The starting design is a 68-residue minibinder that lays three strands and a helix against an MBL fold metallo-hydrolase from Actinomycetes.

Target: MGFGGGATILAIPGHTDGSIAVHLPEHGVLFTGDAVAQIDGKAVPGVFNTDREKLLASFRRLAALDVEIACFGHTDPFTHDAGKKLRAAA

Starting binder: MEWTVTDIAVAITREDGIPVLVVTFFGRDPDGTERSTYTQPQRFSSEAEARRLARLLARIRREHFLRR

This is the structural model for those sequences.
């Protein structure tokens, strides 16, 4: 494991071309913005996107991350098993 | 045009009695321009869960961004 563990900016185009996620790898925390939402405990791709194909590609890249906690733009966060839940929806 | 995070700020507020966490990421892009972004409000089912994440973020800030 290298340095860092602070915060990493990830480009996640699709909602807008400049959309970003913030990944805190040391503690497995991810902030997805509007690229991801949670409905009834399940992750879903965000809506109202400028480019749905880019969004889905971005969503899959986020789903590959090993994270415990994920925070979204409109809905309650996942406070455990976030990576598993993202992968189940990818 | 990716920027690097240089600091994190966390605020806990309430909306209709529900604890809400707002996180601000500060950073600098490759040309040295300072910038920031903040999350949409993160709603939690309990104050304890909101404060747990806030404490985790404060620890990350202390370990990686602040100097005492």
């Amino acid at each position: 494991m290298g340095f860092g563990g602070g915060a990493t900016i990830l480009a996640i185009p699709g909602h807008t071309d400049g959309s970003i996620a913030v990944h805190l790898p040391e503690h497995g925390v991810l902030f997805t913005g509007d690229a991801v939402a949670q409905i009834d405990g399940k992750a879903v791709p965000g809506v109202f996107n400028t480019d749905r194909e880019k969004l889905l590609a971005s969503f899959r890249r986020l789903a590959a991350l090993d994270v415990e906690i994920a925070c979204f733009g409109h809905t309650d966060p996942f406070t455990h098993d976030a990576g598993k839940k993202l992968r189940a929806a990818a | 045009m990716e920027w690097t995070v240089t600091d994190i700020a966390v605020a806990i507020t309430r909306e209709d009695g529900i604890p809400v966490l707002v996180v601000t990421f500060f950073g600098r892009d490759p040309d040295g321009t300072e910038r920031s972004t903040y999350t949409q409000p993160q709603r939690f089912s309990s104050e304890a869960e909101a404060r747990r994440l806030a404490r985790l973020l404060a620890r990350i800030r202390r370990e990686h961004f602040l100097r005492r």

All structures and binding outcomes here are computational estimates, and none has been measured.

Binder W3 and V5 rest on target I9, while binder V23, F25, T39 and L57 gather around target F31. Binder Q42 hydrogen-bonds to the backbone of target F72, and the helix runs past target V29, H27 and E26. Each step mutates the incumbent, the best design so far.

Q: Binder P41, in the third strand, has no lasting contact with the target. What does P41→T do?

A: It is predicted to improve binding and joins the incumbent. T41 only grazes target G73, but the pose shifts: binder V5 and I8 reach target F3, and binder Y38 meets target I20, while binder W3, T39 and Q40 each lose a contact. Threonine suits strands and restores the backbone NH that proline lacks, which may let this strand settle differently.

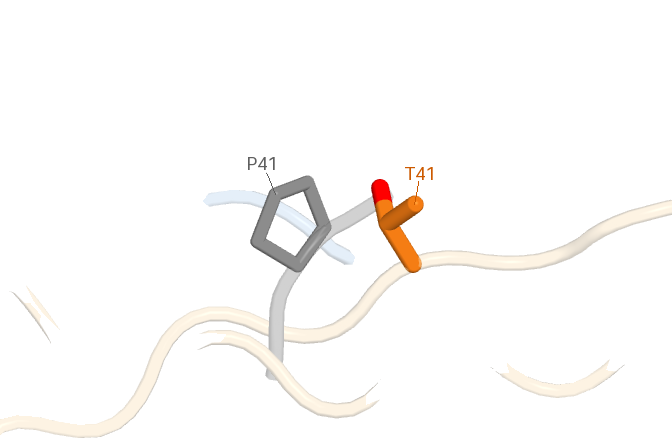
P41→T, with the old side chain gray and the new one orange; target residues, blue in close-ups, are too distant to appear. The close-ups each come from a single predicted structure, whose polar contacts are dashed; the text counts only contacts that most of the models share.

Q: Next door, binder Q42 lies against target C71, G73 and P77 and hydrogen-bonds to the backbone of F72, G73 and T75. What about Q42→E?

A: Predicted binding is about the same, so Q42 stays. Glutamate keeps the bonds to target F72 and G73 but loses the one to T75, plausibly because it lacks glutamine's hydrogen-bond donor.

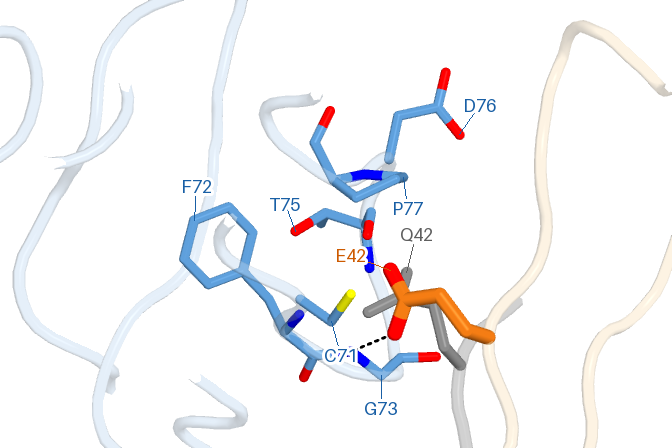
Q42→E beside target C71, F72, G73, T75 and P77.

Q: Binder E2 and R68 sit in the terminal loops, neither holding on to the target. How do E2→N and R68→Q fare together?

A: The pair is predicted to improve binding, and both are carried forward. Neither new residue engages the target, although binder M1 now meets target I9. The contacts offer little explanation, and the credit cannot be divided.

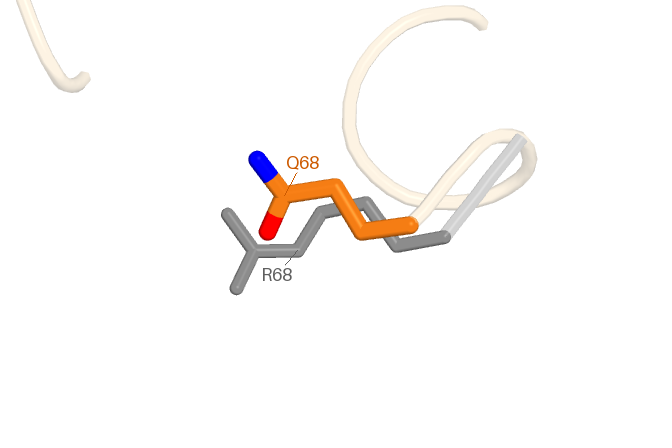
R68→Q, with no target residue near enough to draw.

Q: Binder L53, on the helix, touches target I69. What follows from L53→F?

A: This is predicted to impair binding severely, and L53 remains. The ring touches target V29, F31, I69 and C71, but binder V5 and I8 leave target F3, and binder Q42 loses its bond to target G73. The added bulk probably pushes the partners out of register.

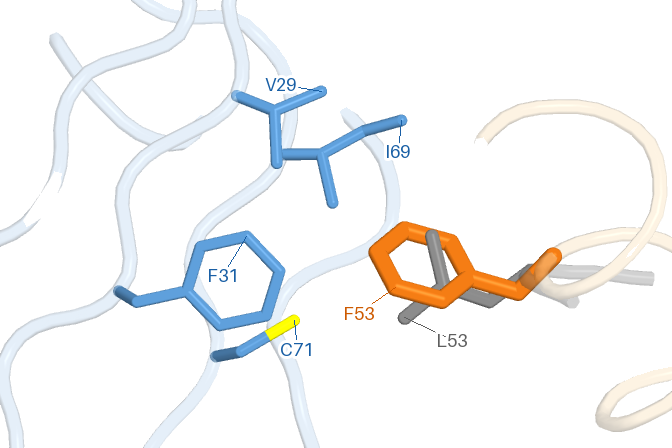
L53→F among target V29, F31, I69 and C71.

Q: Binder E47 is a helix residue that stays clear of the target. Does E47→L matter?

A: Modelled binding hardly changes, and the mutation is dropped. Leucine makes no contact either, so it presumably has no target surface to cover.

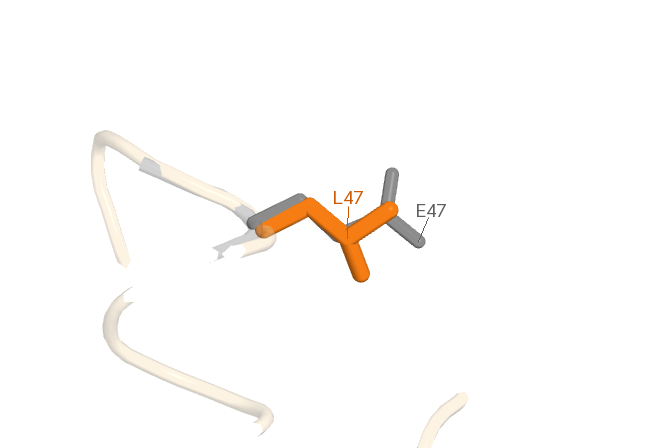
E47→L, with no target residue in range.

Q: In the first strand, binder T6 just brushes target F3. What comes of T6→V?

A: The prediction stays level, and the incumbent stands. Valine, similar in shape, brushes target F3 just as lightly, suggesting that the hydroxyl contributes little.

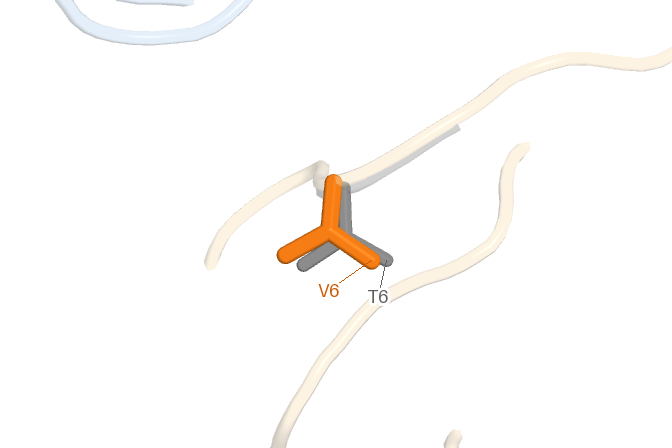
T6→V, shown without nearby target residues.

Q: Binder F44, in a loop, leans on target P77, and helix residue E49 skims target T79. What happens with F44→Y and E49→L?

A: They leave predicted binding essentially unchanged and are not kept. Both new side chains touch target D76 and P77, while binder Q42 loses its bonds to target F72 and G73. The gains and losses may cancel.

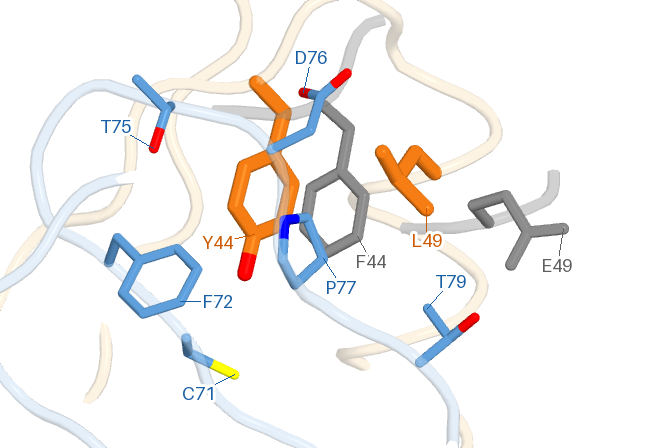
F44→Y and E49→L near target D76, P77 and T79.

Q: Binder M1, at the tip of the chain, contacts target I9 and I20, and binder T6 still brushes target F3. What about M1→P with T6→V?

A: Together they are predicted to improve binding, and both enter the incumbent. P1 keeps methionine's partners and adds target A11, while V6 stays marginal. Since T6→V alone made no difference on the same background, proline is the likely contributor, perhaps by placing a compact, rigid ring on this hydrophobic patch.

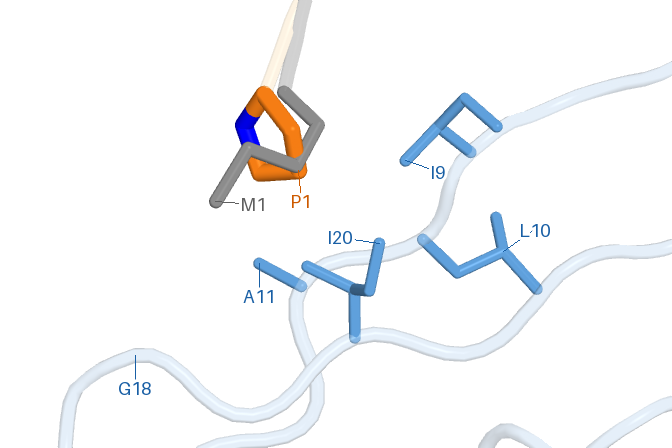
M1→P beside target I9, A11 and I20.

Q: Binder I12, in the first strand, does not engage the target. What is the effect of I12→V?

A: It is predicted to impair binding, so isoleucine stays. V12 is also out of contact, and binder I60 and H64 pick up target L24 and G6, respectively. These contacts do not explain the loss; packing within the binder may be involved.

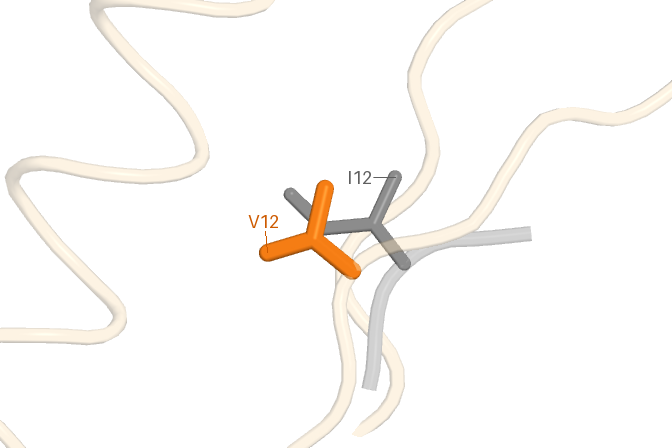
I12→V, with no target residue close by.

Q: Binder H64, late in the helix, rests against target F3, while binder E47 has no partner. How does E47→L with H64→G do?

A: The combination is predicted to impair binding and is set aside. L47 touches nothing on the target. G64 forms a backbone hydrogen bond with target G4, but the histidine's contact with target F3 is gone, as is that of binder R61. Glycine is the likelier cause, since E47→L was neutral earlier.

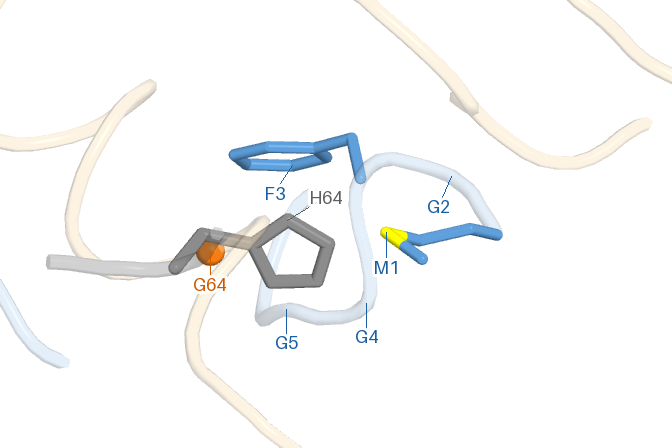
H64→G beside the target stretch from M1 to G5.

Q: Binder T4, in the first strand, makes no persistent contact. What does T4→R bring?

A: Arginine is predicted to impair binding, and T4 is retained. R4 finds no partner, binder V5 and I8 lose target F3, and binder S45 loses a backbone bond to target D76. Removing a strand-favoring residue may disturb the pose indirectly.

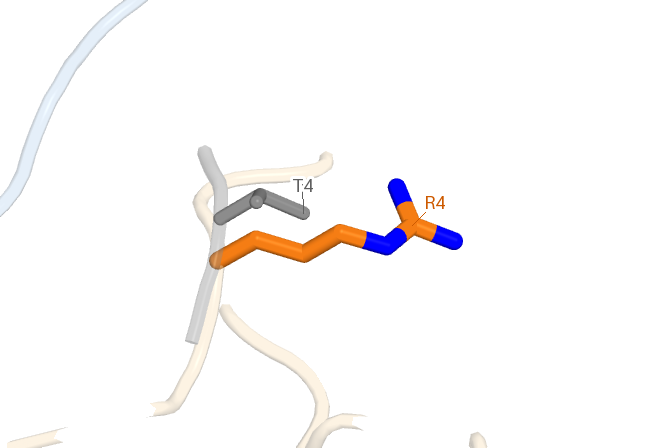
T4→R, with no target residue close enough to show.

Q: Binder Y38, in the third strand, covers target I20 and V22, whereas binder I12 is out of contact. What results from I12→V with Y38→A?

A: Computed binding is about even with the incumbent, which stays. A38 only skims target I20, V12 remains uninvolved, and binder Q40 loses its bond to target G33. The contacts do not show why this pair is neutral when I12→V alone was unfavorable, but the tyrosine appears dispensable here.

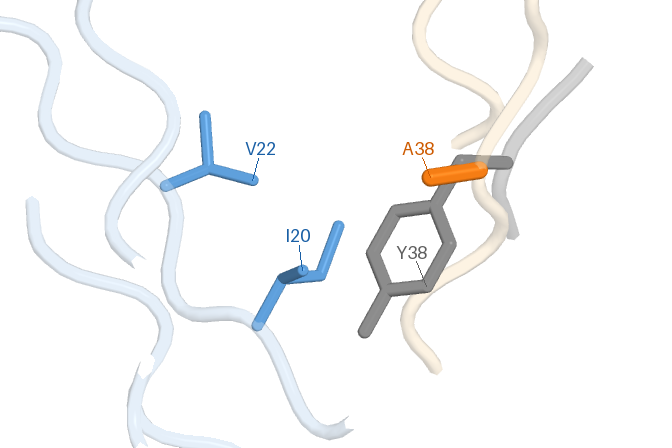
Y38→A opposite target I20 and V22.

Q: What if binder H64, resting on target F3, receives H64→G alone?

A: By itself it is predicted to impair binding, and histidine stays. The backbone bond to target G4 appears again, while binder R61 leaves target F3 and binder L56 leaves target H27. Glycine is thus sufficient for the setback, probably because it removes cover from target F3 and loosens the helix.

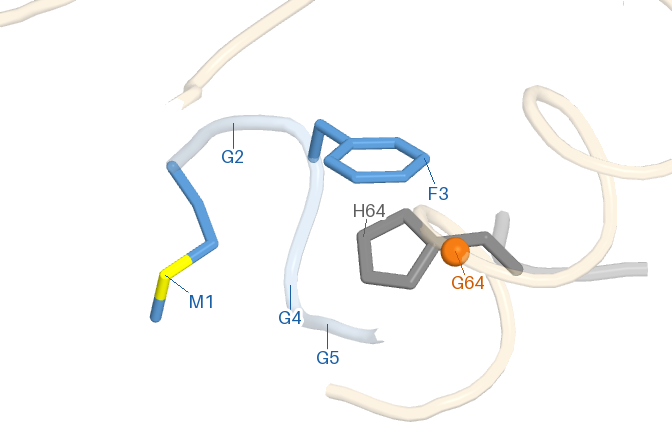
H64→G alone, near target G2, F3 and G4.

Q: Binder A58 sits on the helix without engaging the target. How does A58→R turn out?

A: The swap is predicted to impair binding and is discarded. R58 gains no partner, and binder V5, I8 and I60 all lose target F3. The longer side chain may disturb how the helix sits against the binder's strands.

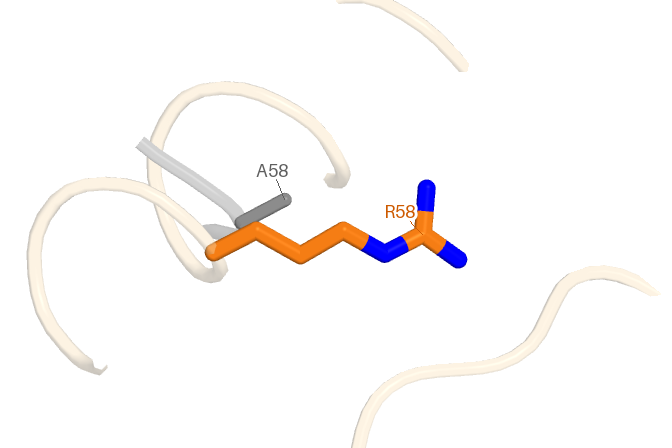
A58→R, with no target residue within view.

Q: Binder L57, also on the helix, presses against target F31. What about L57→Y?

A: Tyrosine is predicted to impair binding greatly, so L57 stays. It still touches target F31, but binder V5 and I8 lose target F3, and binder Q42 loses its bond to target F72. A larger ring with a polar tip probably fits this hydrophobic site poorly.

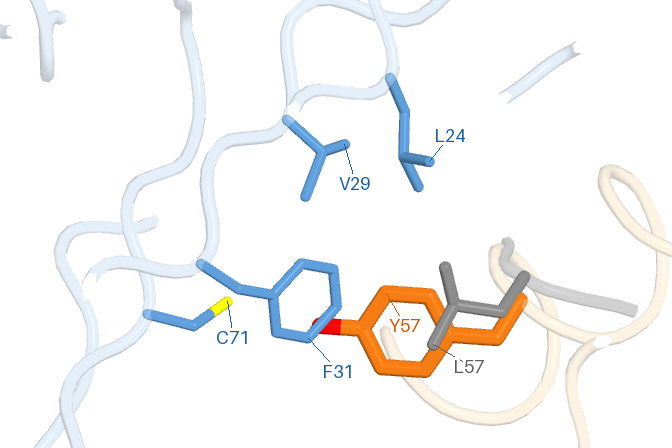
L57→Y among target L24, V29, F31 and C71.

Q: Binder Q40, in the third strand, touches target F31 and hydrogen-bonds to the backbone of G33. What does Q40→N change?

A: Predicted binding holds steady, and Q40 is kept. The shorter amide retains target F31 but loses the bond to G33, which therefore seems to matter little.

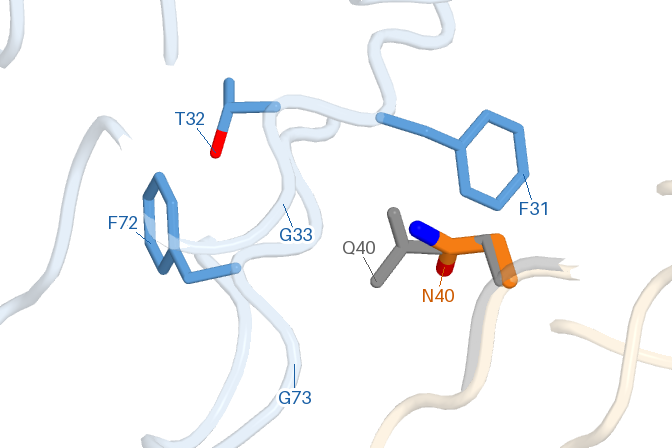
Q40→N near target F31, T32 and G33.

The best design overall carries M1→P, E2→N, T6→V, P41→T and R68→Q. It is predicted to bind far better than the start, with a confidently modelled interface.

Final binder: PNWTVVDIAVAITREDGIPVLVVTFFGRDPDGTERSTYTQTQRFSSEAEARRLARLLARIRREHFLRQ

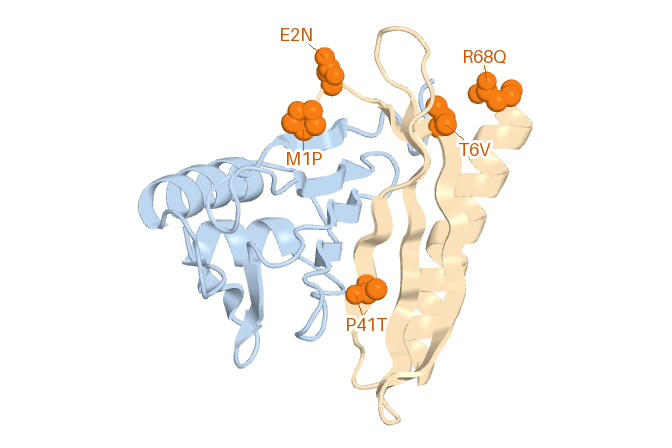
The final complex, with the target pale blue, the binder pale orange and the changed side chains as orange spheres.

The predictions favor a snug hydrophobic center, with binder V23, F25 and L57 around target F31 and binder L53 against target I69. Leucine suits positions 53 and 57, where the aromatic replacements bring the largest predicted losses. Binder P1, W3 and V5 cover the patch around target I9, and binder V5, I8, I60, R61 and H64 surround target F3. Contacts with F3 thin out in most unfavorable steps, though also in the neutral Q42→E.

At the polar edge, binder Q42, R43 and S45 hydrogen-bond to the target loop from F72 to D76, with glutamate tolerated at 42, and binder R67 forms a salt bridge with target E26. The models prefer threonine to proline at binder position 41. They disfavor glycine at 64, arginine at 4 or 58, and I12→V on its own, so even positions that never touch the target deserve care.